Engineer: What surface does this nanobody cover on bacterial NrdH-redoxin? Here are the sequences.

Target: MINNVALFSRNGCHLCERAEDLVAIYLPKCRVFDVDADELHRQLYGIRIPVLVVGGEVALEGPFGETDVMKLAQSLRAQDECHDDSDHE

Starting binder: QVQLQESGGGLVQAGGSLRLSCAASGYTFSALPMGWYRQAPGKEREFVAAISPDGSTVYADSVKGRFTISRDNAKNTVYLQMNSLKPEDTAVYYCAALRPAGNRVEKYWGQGTQVTVSS

In silico complex, binder last:
Amino acid sequence: MINNVALFSRNGCHLCERAEDLVAIYLPKCRVFDVDADELHRQLYGIRIPVLVVGGEVALEGPFGETDVMKLAQSLRAQDECHDDSDHE
Amino acid sequence: QVQLQESGGGLVQAGGSLRLSCAASGYTFSALPMGWYRQAPGKEREFVAAISPDGSTVYADSVKGRFTISRDNAKNTVYLQMNSLKPEDTAVYYCAALRPAGNRVEKYWGQGTQVTVSS
């Protein structure tokens, strides 16, 4: 789960800049995508950014802060630890 | 080999209904954003509707209230229910999907299915 995290962002968006800083700290494997790079992403997420998805499902959107990202990161580590014995990452 | 396959197109009278399907095949993937576009002769391909993996939907203004997009994530299939069809809805309808490929996103298109609405 922690390896399947993406943030949809837009250059010049202040909330997105903060979200990018937070994921760099707490979710360093998070991929950051320009929401405008493809019309389909822009249509779906463009007025909702920043949008953080896990496995395709929206986990955080709009204004979210450090506590939200920390709790998400902790939750994802806990989920991965529950699946550690599978070795299916 | 990744493949999107549209079906359900055809000829229908104005005011009628059609349901389009788009199935993704050829590989295993997680649920991805998907959408429908259409292209009438001599015009640019235009956005019709989109659906996210969480079920959120967006529609072009010209189809709002008449078309409904839905998905079955277990079958990797997206549907477009088209009601109250008008001659101006006549077009080739294309399914699109976005898939992550490393640090970029790849866009896939189907071959298209013809919808013809007669007056």

Analyst: It covers a helix and the neighboring strands and loops, where hydrophobic side chains lie among charged ones. All the structures and binding effects here are computed predictions, not laboratory measurements. Numbering runs sequentially along each chain, without an antibody scheme.

Engineer: The first step changes binder Gly35 to Val in CDR1. The glycine just grazes target Leu40. What happens?

Analyst: The change is predicted to impair binding severely, and no reliable pose emerges. There is probably too little room for a branched side chain. The starting design remains the baseline, the best so far, on which the next step builds.

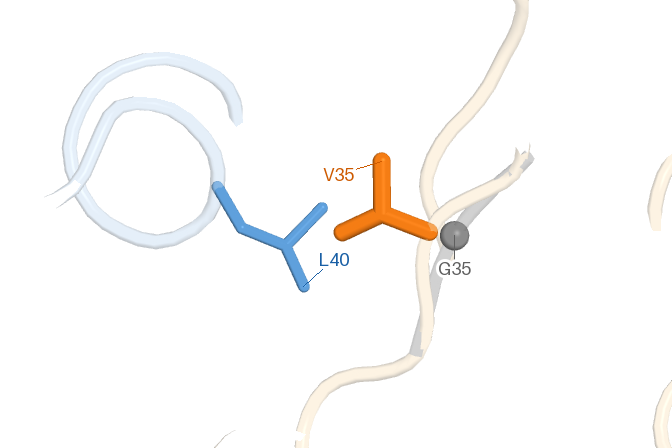
Gly35 to Val is laid onto the earlier pose, with the old residue gray, the new one orange and target Leu40 blue. In every panel, a dashed line is a polar contact in that particular model; a bond that most other predictions lack is treated as absent in the text.

Engineer: What about Leu98 to Phe with Gly102 to Arg, in CDR3? The leucine rests against target Asp38, Leu40 and His41, and the glycine makes a backbone hydrogen bond to target Arg31.

Analyst: This variant is expected to be a weaker binder and is dropped. Its pose is uncertain. Either larger side chain might crowd the interface, but their effects cannot be separated.

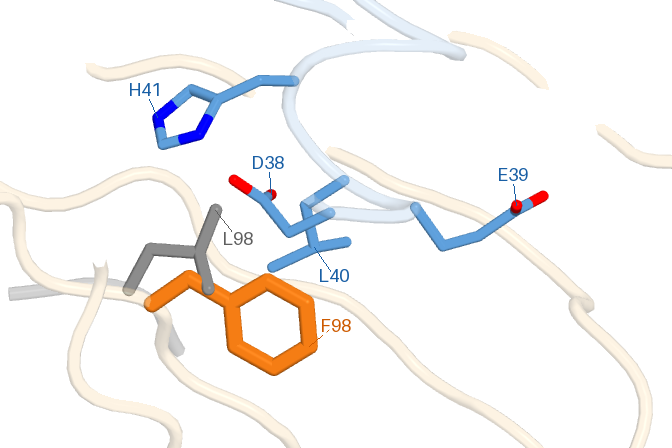
Leu98 to Phe is shown with target Asp38, Glu39, Leu40 and His41.

Engineer: Next come Pro53 to Lys in CDR2 and Val105 to Leu in CDR3. The proline touches target Gly56, and the valine meets target Phe33 and His41.

Analyst: The modelled interaction gets weaker, so neither is kept. Without a dependable pose, contacts cannot show which change is responsible.

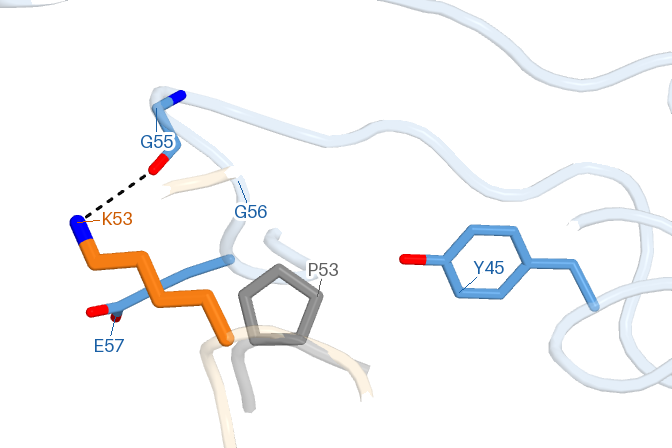
Pro53 to Lys appears beside target Tyr45, Gly55, Gly56 and Glu57.

Engineer: And Ser52 to His? This CDR2 serine sits against target Leu44 and Tyr45.

Analyst: That is expected to give a much weaker binder, and serine stays. No trustworthy pose is found, possibly because a ring cannot fit where the small serine does.

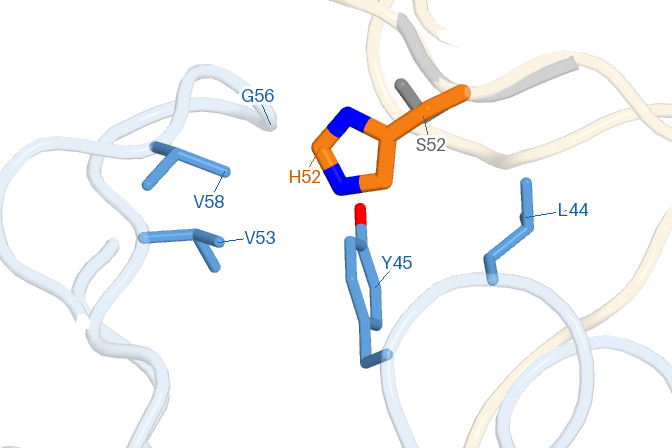
Ser52 to His is laid onto the earlier pose near target Leu44, Tyr45 and Gly56.

Engineer: In CDR1, Pro33 only brushes target Leu40, His41, Leu44 and Tyr45. What does Pro33 to Val do?

Analyst: It is predicted to improve binding greatly and becomes the baseline. Valine packs against target Leu40 and Leu44, and binder framework residues Tyr37 and Phe47 now reach Leu40 too. Binder Asp54 loses its salt bridge to target Arg48 and lies near the like-charged target Glu57. Better hydrophobic packing on the helix apparently outweighs that cost.

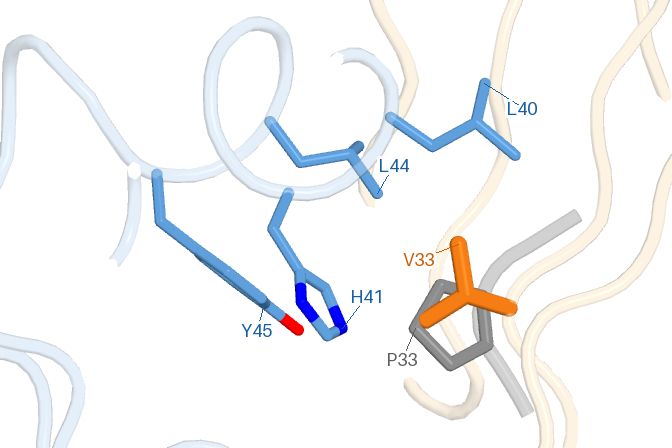
Pro33 to Val is shown with target Leu40, His41, Leu44 and Tyr45.

Engineer: How about Leu98 to Arg, replacing the CDR3 leucine that meets target Asp38, Leu40 and His41?

Analyst: The modelled interaction weakens, so leucine stays. Arginine forms a salt bridge with Asp38 and still touches Leu40, but loses His41. Binder Lys107 also stops packing against Asp38. These losses seem to outweigh the gains, which include the restored bridge from binder Asp54 to target Arg48.

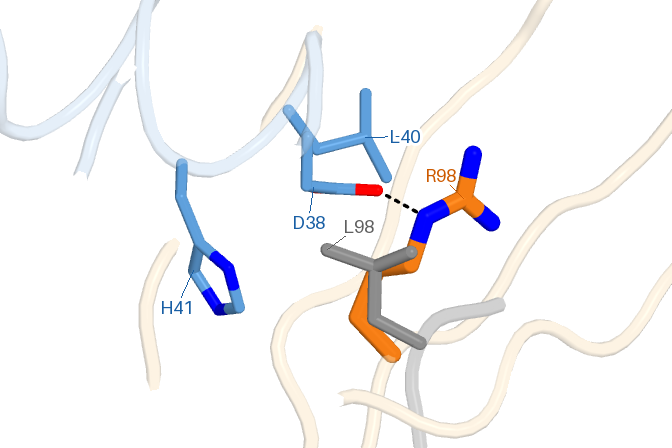
Leu98 to Arg appears with target Asp38, Leu40 and His41.

Engineer: Ala31 in CDR1 has no consistent contact with the target. What comes of Ala31 to Leu?

Analyst: This is expected to be a stronger binder, and the change is carried forward. Leucine reaches Gly55 in a target loop. Glycine leaves its backbone accessible, which probably gives the longer side chain a surface to lie on.

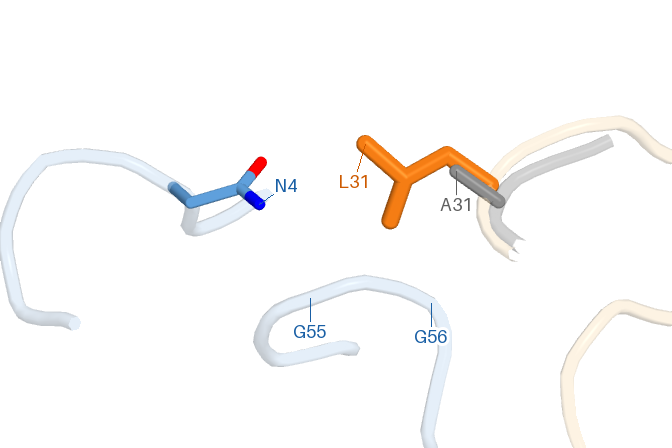
Ala31 to Leu is shown near target Asn4, Gly55 and Gly56.

Engineer: Now Pro100 to Leu with Val105 to Ile, both in CDR3. The proline skims target Arg31 and Phe33, while the valine contacts target Phe33 and His41.

Analyst: Together they are predicted to improve binding, and both join the baseline. Leu100 lies against target Phe8 and Phe33 and makes a backbone hydrogen bond to Arg31. Ile105 keeps the valine's partners, while binder Lys107 loses contact with target Leu40. Covering the aromatic patch plausibly helps, though neither change can be credited alone.

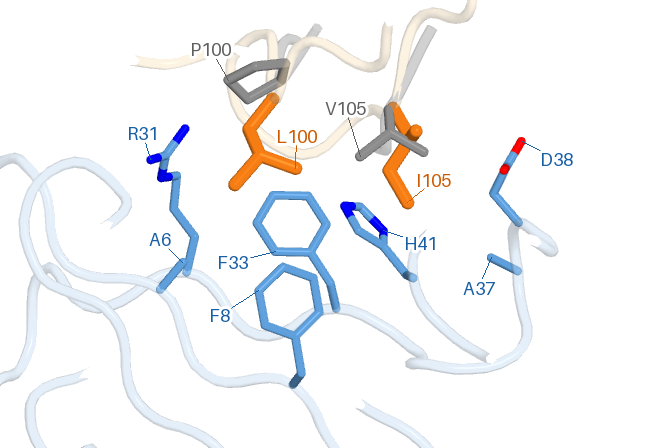
Pro100 to Leu and Val105 to Ile appear with target residues including Phe8, Arg31, Phe33 and His41.

Engineer: What of Arg104 to Val, at a CDR3 position that hardly reaches target Phe33?

Analyst: Predicted binding is about the same, and the baseline stands. Valine is just as marginal a contact, suggesting that this side chain contributes little.

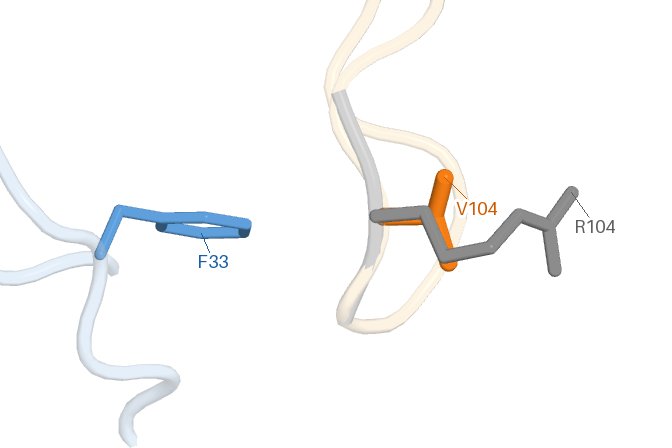
Arg104 to Val is shown beside target Phe33.

Engineer: Binder Asp54 in CDR2 lies against target Glu57, despite their like charges, and hydrogen bonds to the backbone of target Val58. How does Asp54 to Arg fare?

Analyst: It is predicted to impair binding and is not kept. Arginine makes a salt bridge with Glu57, but the backbone hydrogen bond disappears. That bond may be worth more than a surface charge pair, which must compete with water.

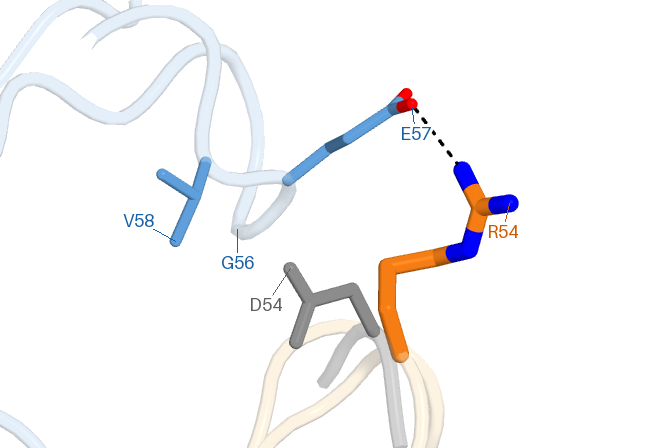
Asp54 to Arg appears with target Gly56, Glu57 and Val58.

Engineer: Take Val33 to Thr in CDR1 with Ser56 to Thr in CDR2. The valine presses on target Leu40 and Leu44, and the serine grazes target Leu44 and Arg48.

Analyst: The modelled interaction holds level, and neither is adopted. Thr33 keeps Leu40 but not Leu44, and Thr56 remains peripheral. Threonine's valine-like shape may preserve the packing that matters most.

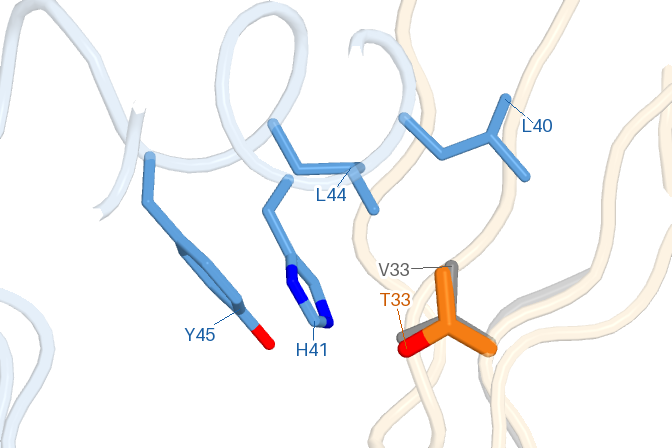
Val33 to Thr is shown with target Leu40, His41, Leu44 and Tyr45.

Engineer: And Gly55 to Asp with Val58 to Gly, in the binder's CDR2? The glycine has no stable target partner, and the valine rests on target Gln43 and Leu44.

Analyst: Expected binding hardly moves, so the baseline stays. Asp55 finds no steady partner, Gly58 only brushes Leu44, and binder Tyr37 loses its contacts with target Glu39. A new hydrogen bond from binder Ser56 to target Arg48 may compensate.

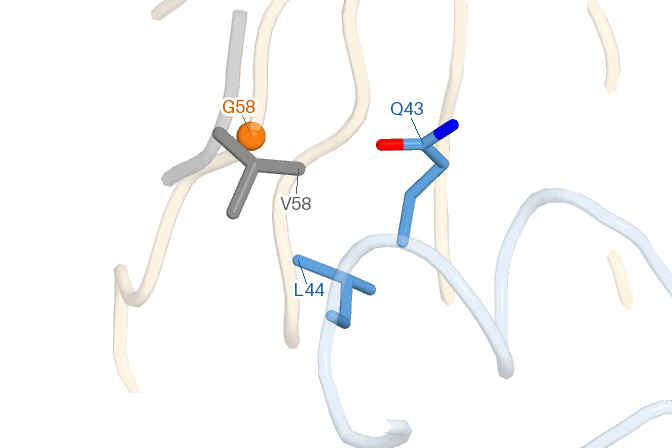
Binder Val58 to Gly appears beside target Gln43 and Leu44.

Engineer: Lys107 in CDR3 packs against target Asp38 and forms a salt bridge with it. What about Lys107 to Arg?

Analyst: The two are predicted to bind similarly, and lysine is retained. Arginine keeps the bridge and touches target Leu40, so either positive side chain seems to serve.

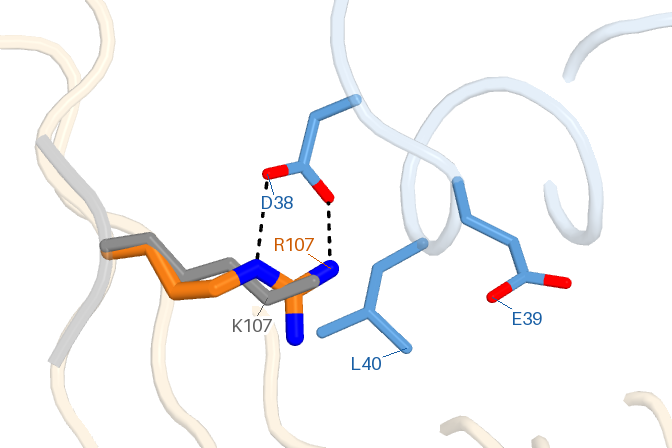
Lys107 to Arg is shown with target Asp38, Glu39 and Leu40.

Engineer: What does Ser56 to Gln do, where the CDR2 serine lightly touches target Leu44 and Arg48?

Analyst: It leaves modelled binding essentially unchanged and is set aside. Glutamine hydrogen bonds to Arg48, but ordering a flexible side chain may cancel the benefit.

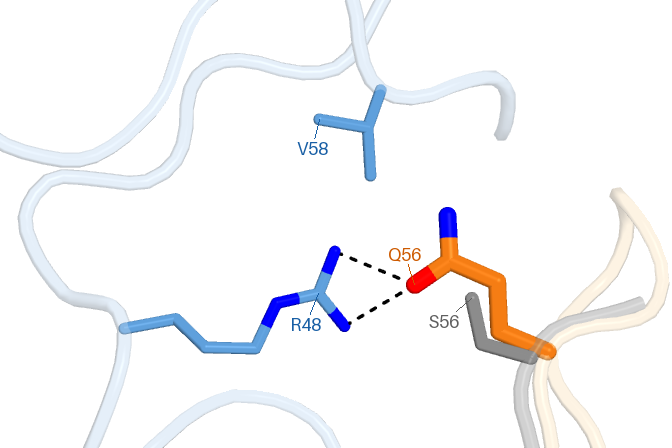
Ser56 to Gln appears near target Arg48 and Val58.

Engineer: And Leu98 to Asn, at the CDR3 position contacting target Asp38, Leu40 and His41?

Analyst: It is expected to bind about equally well, and leucine remains. Asparagine hydrogen bonds to Asp38 and His41 while packing against Leu40 and His41. Unlike arginine, it keeps the histidine contact, so fit may matter more here than hydrophobicity.

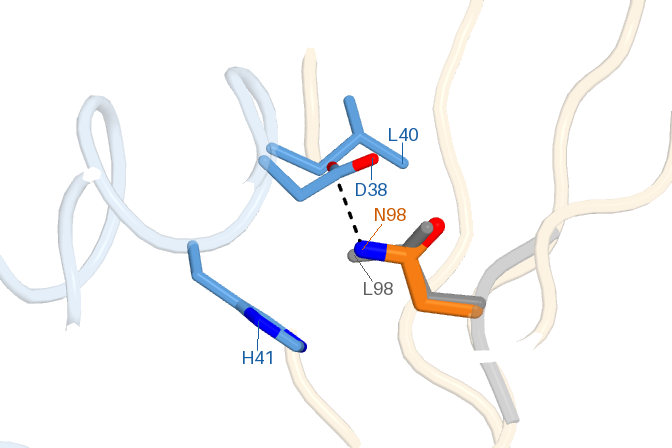
Leu98 to Asn is shown with target Asp38, Leu40 and His41.

Engineer: How about binder Val58 to Ala, shortening the CDR2 side chain that meets target Gln43 and Leu44?

Analyst: No clear shift in binding is predicted, so valine stays. Alanine reaches both partners, binder Ser56 gains a hydrogen bond to target Arg48, and binder Tyr37 loses packing against target Glu39. Bulk seems unnecessary here.

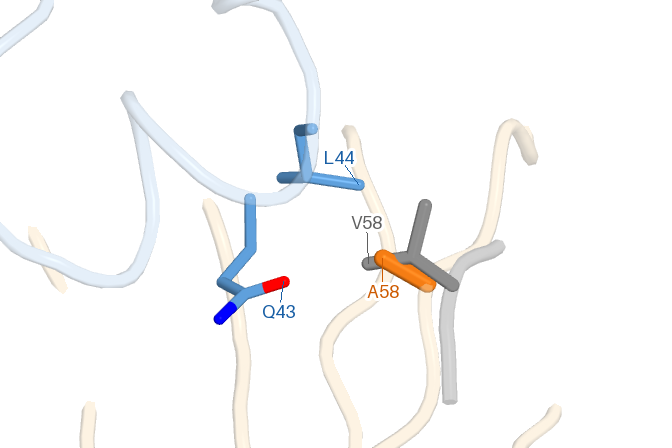
Binder Val58 to Ala appears with target Gln43 and Leu44.

Engineer: Asn103 in CDR3 makes only glancing contact with target Arg31 and Phe33. What follows from Asn103 to Glu?

Analyst: The modelled interaction stays much the same, and the change is not kept. Glutamate also just skims both residues, apparently too loosely placed to pair with the arginine.

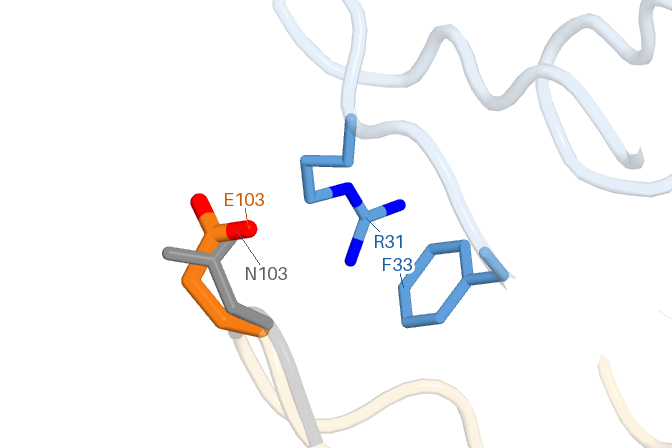
Asn103 to Glu is shown near target Arg31 and Phe33.

Engineer: Which design ranks best overall?

Analyst: The one carrying Ala31 to Leu, Pro33 to Val, Pro100 to Leu and Val105 to Ile. It is expected to be a much stronger binder than the start, and its interface is predicted with confidence.

Its sequence is: QVQLQESGGGLVQAGGSLRLSCAASGYTFSLLVMGWYRQAPGKEREFVAAISPDGSTVYADSVKGRFTISRDNAKNTVYLQMNSLKPEDTAVYYCAALRLAGNRIEKYWGQGTQVTVSS

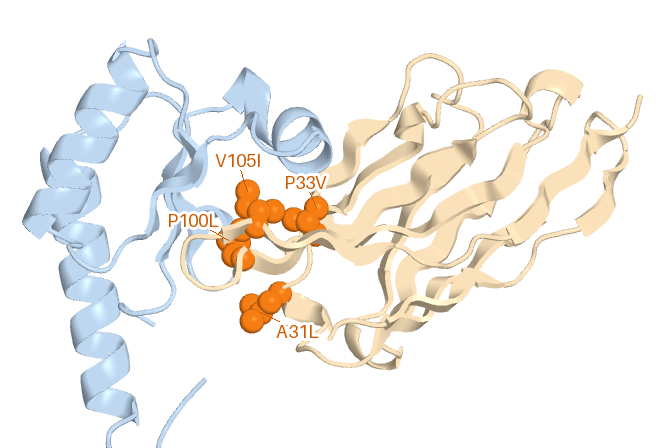
The whole complex shows the target in pale blue and the binder in pale orange, with side chains that differ from the start as orange spheres.

Engineer: So what does this target want from a binder?

Analyst: The predictions favor close hydrophobic coverage of two patches. Around target Leu40 and Leu44, that means a compact, branched side chain at binder position 33, supported by binder Tyr37, Phe47 and Ala50. Over target Phe8, Phe33 and His41, they favor binder Leu100 and Ile105 as a pair. Binder Leu31 extends the coverage to target Gly55.

They also favor a medium-sized residue at binder position 98 that reaches target His41, and binder Asp54 bonded to the target backbone. Either lysine or arginine suits binder position 107, opposite target Asp38, while binder positions 56, 58, 103 and 104 tolerate the changes tried. The predictions argue against adding bulk at binder Gly35 or Ser52, and against trading close packing or a backbone hydrogen bond for a new salt bridge.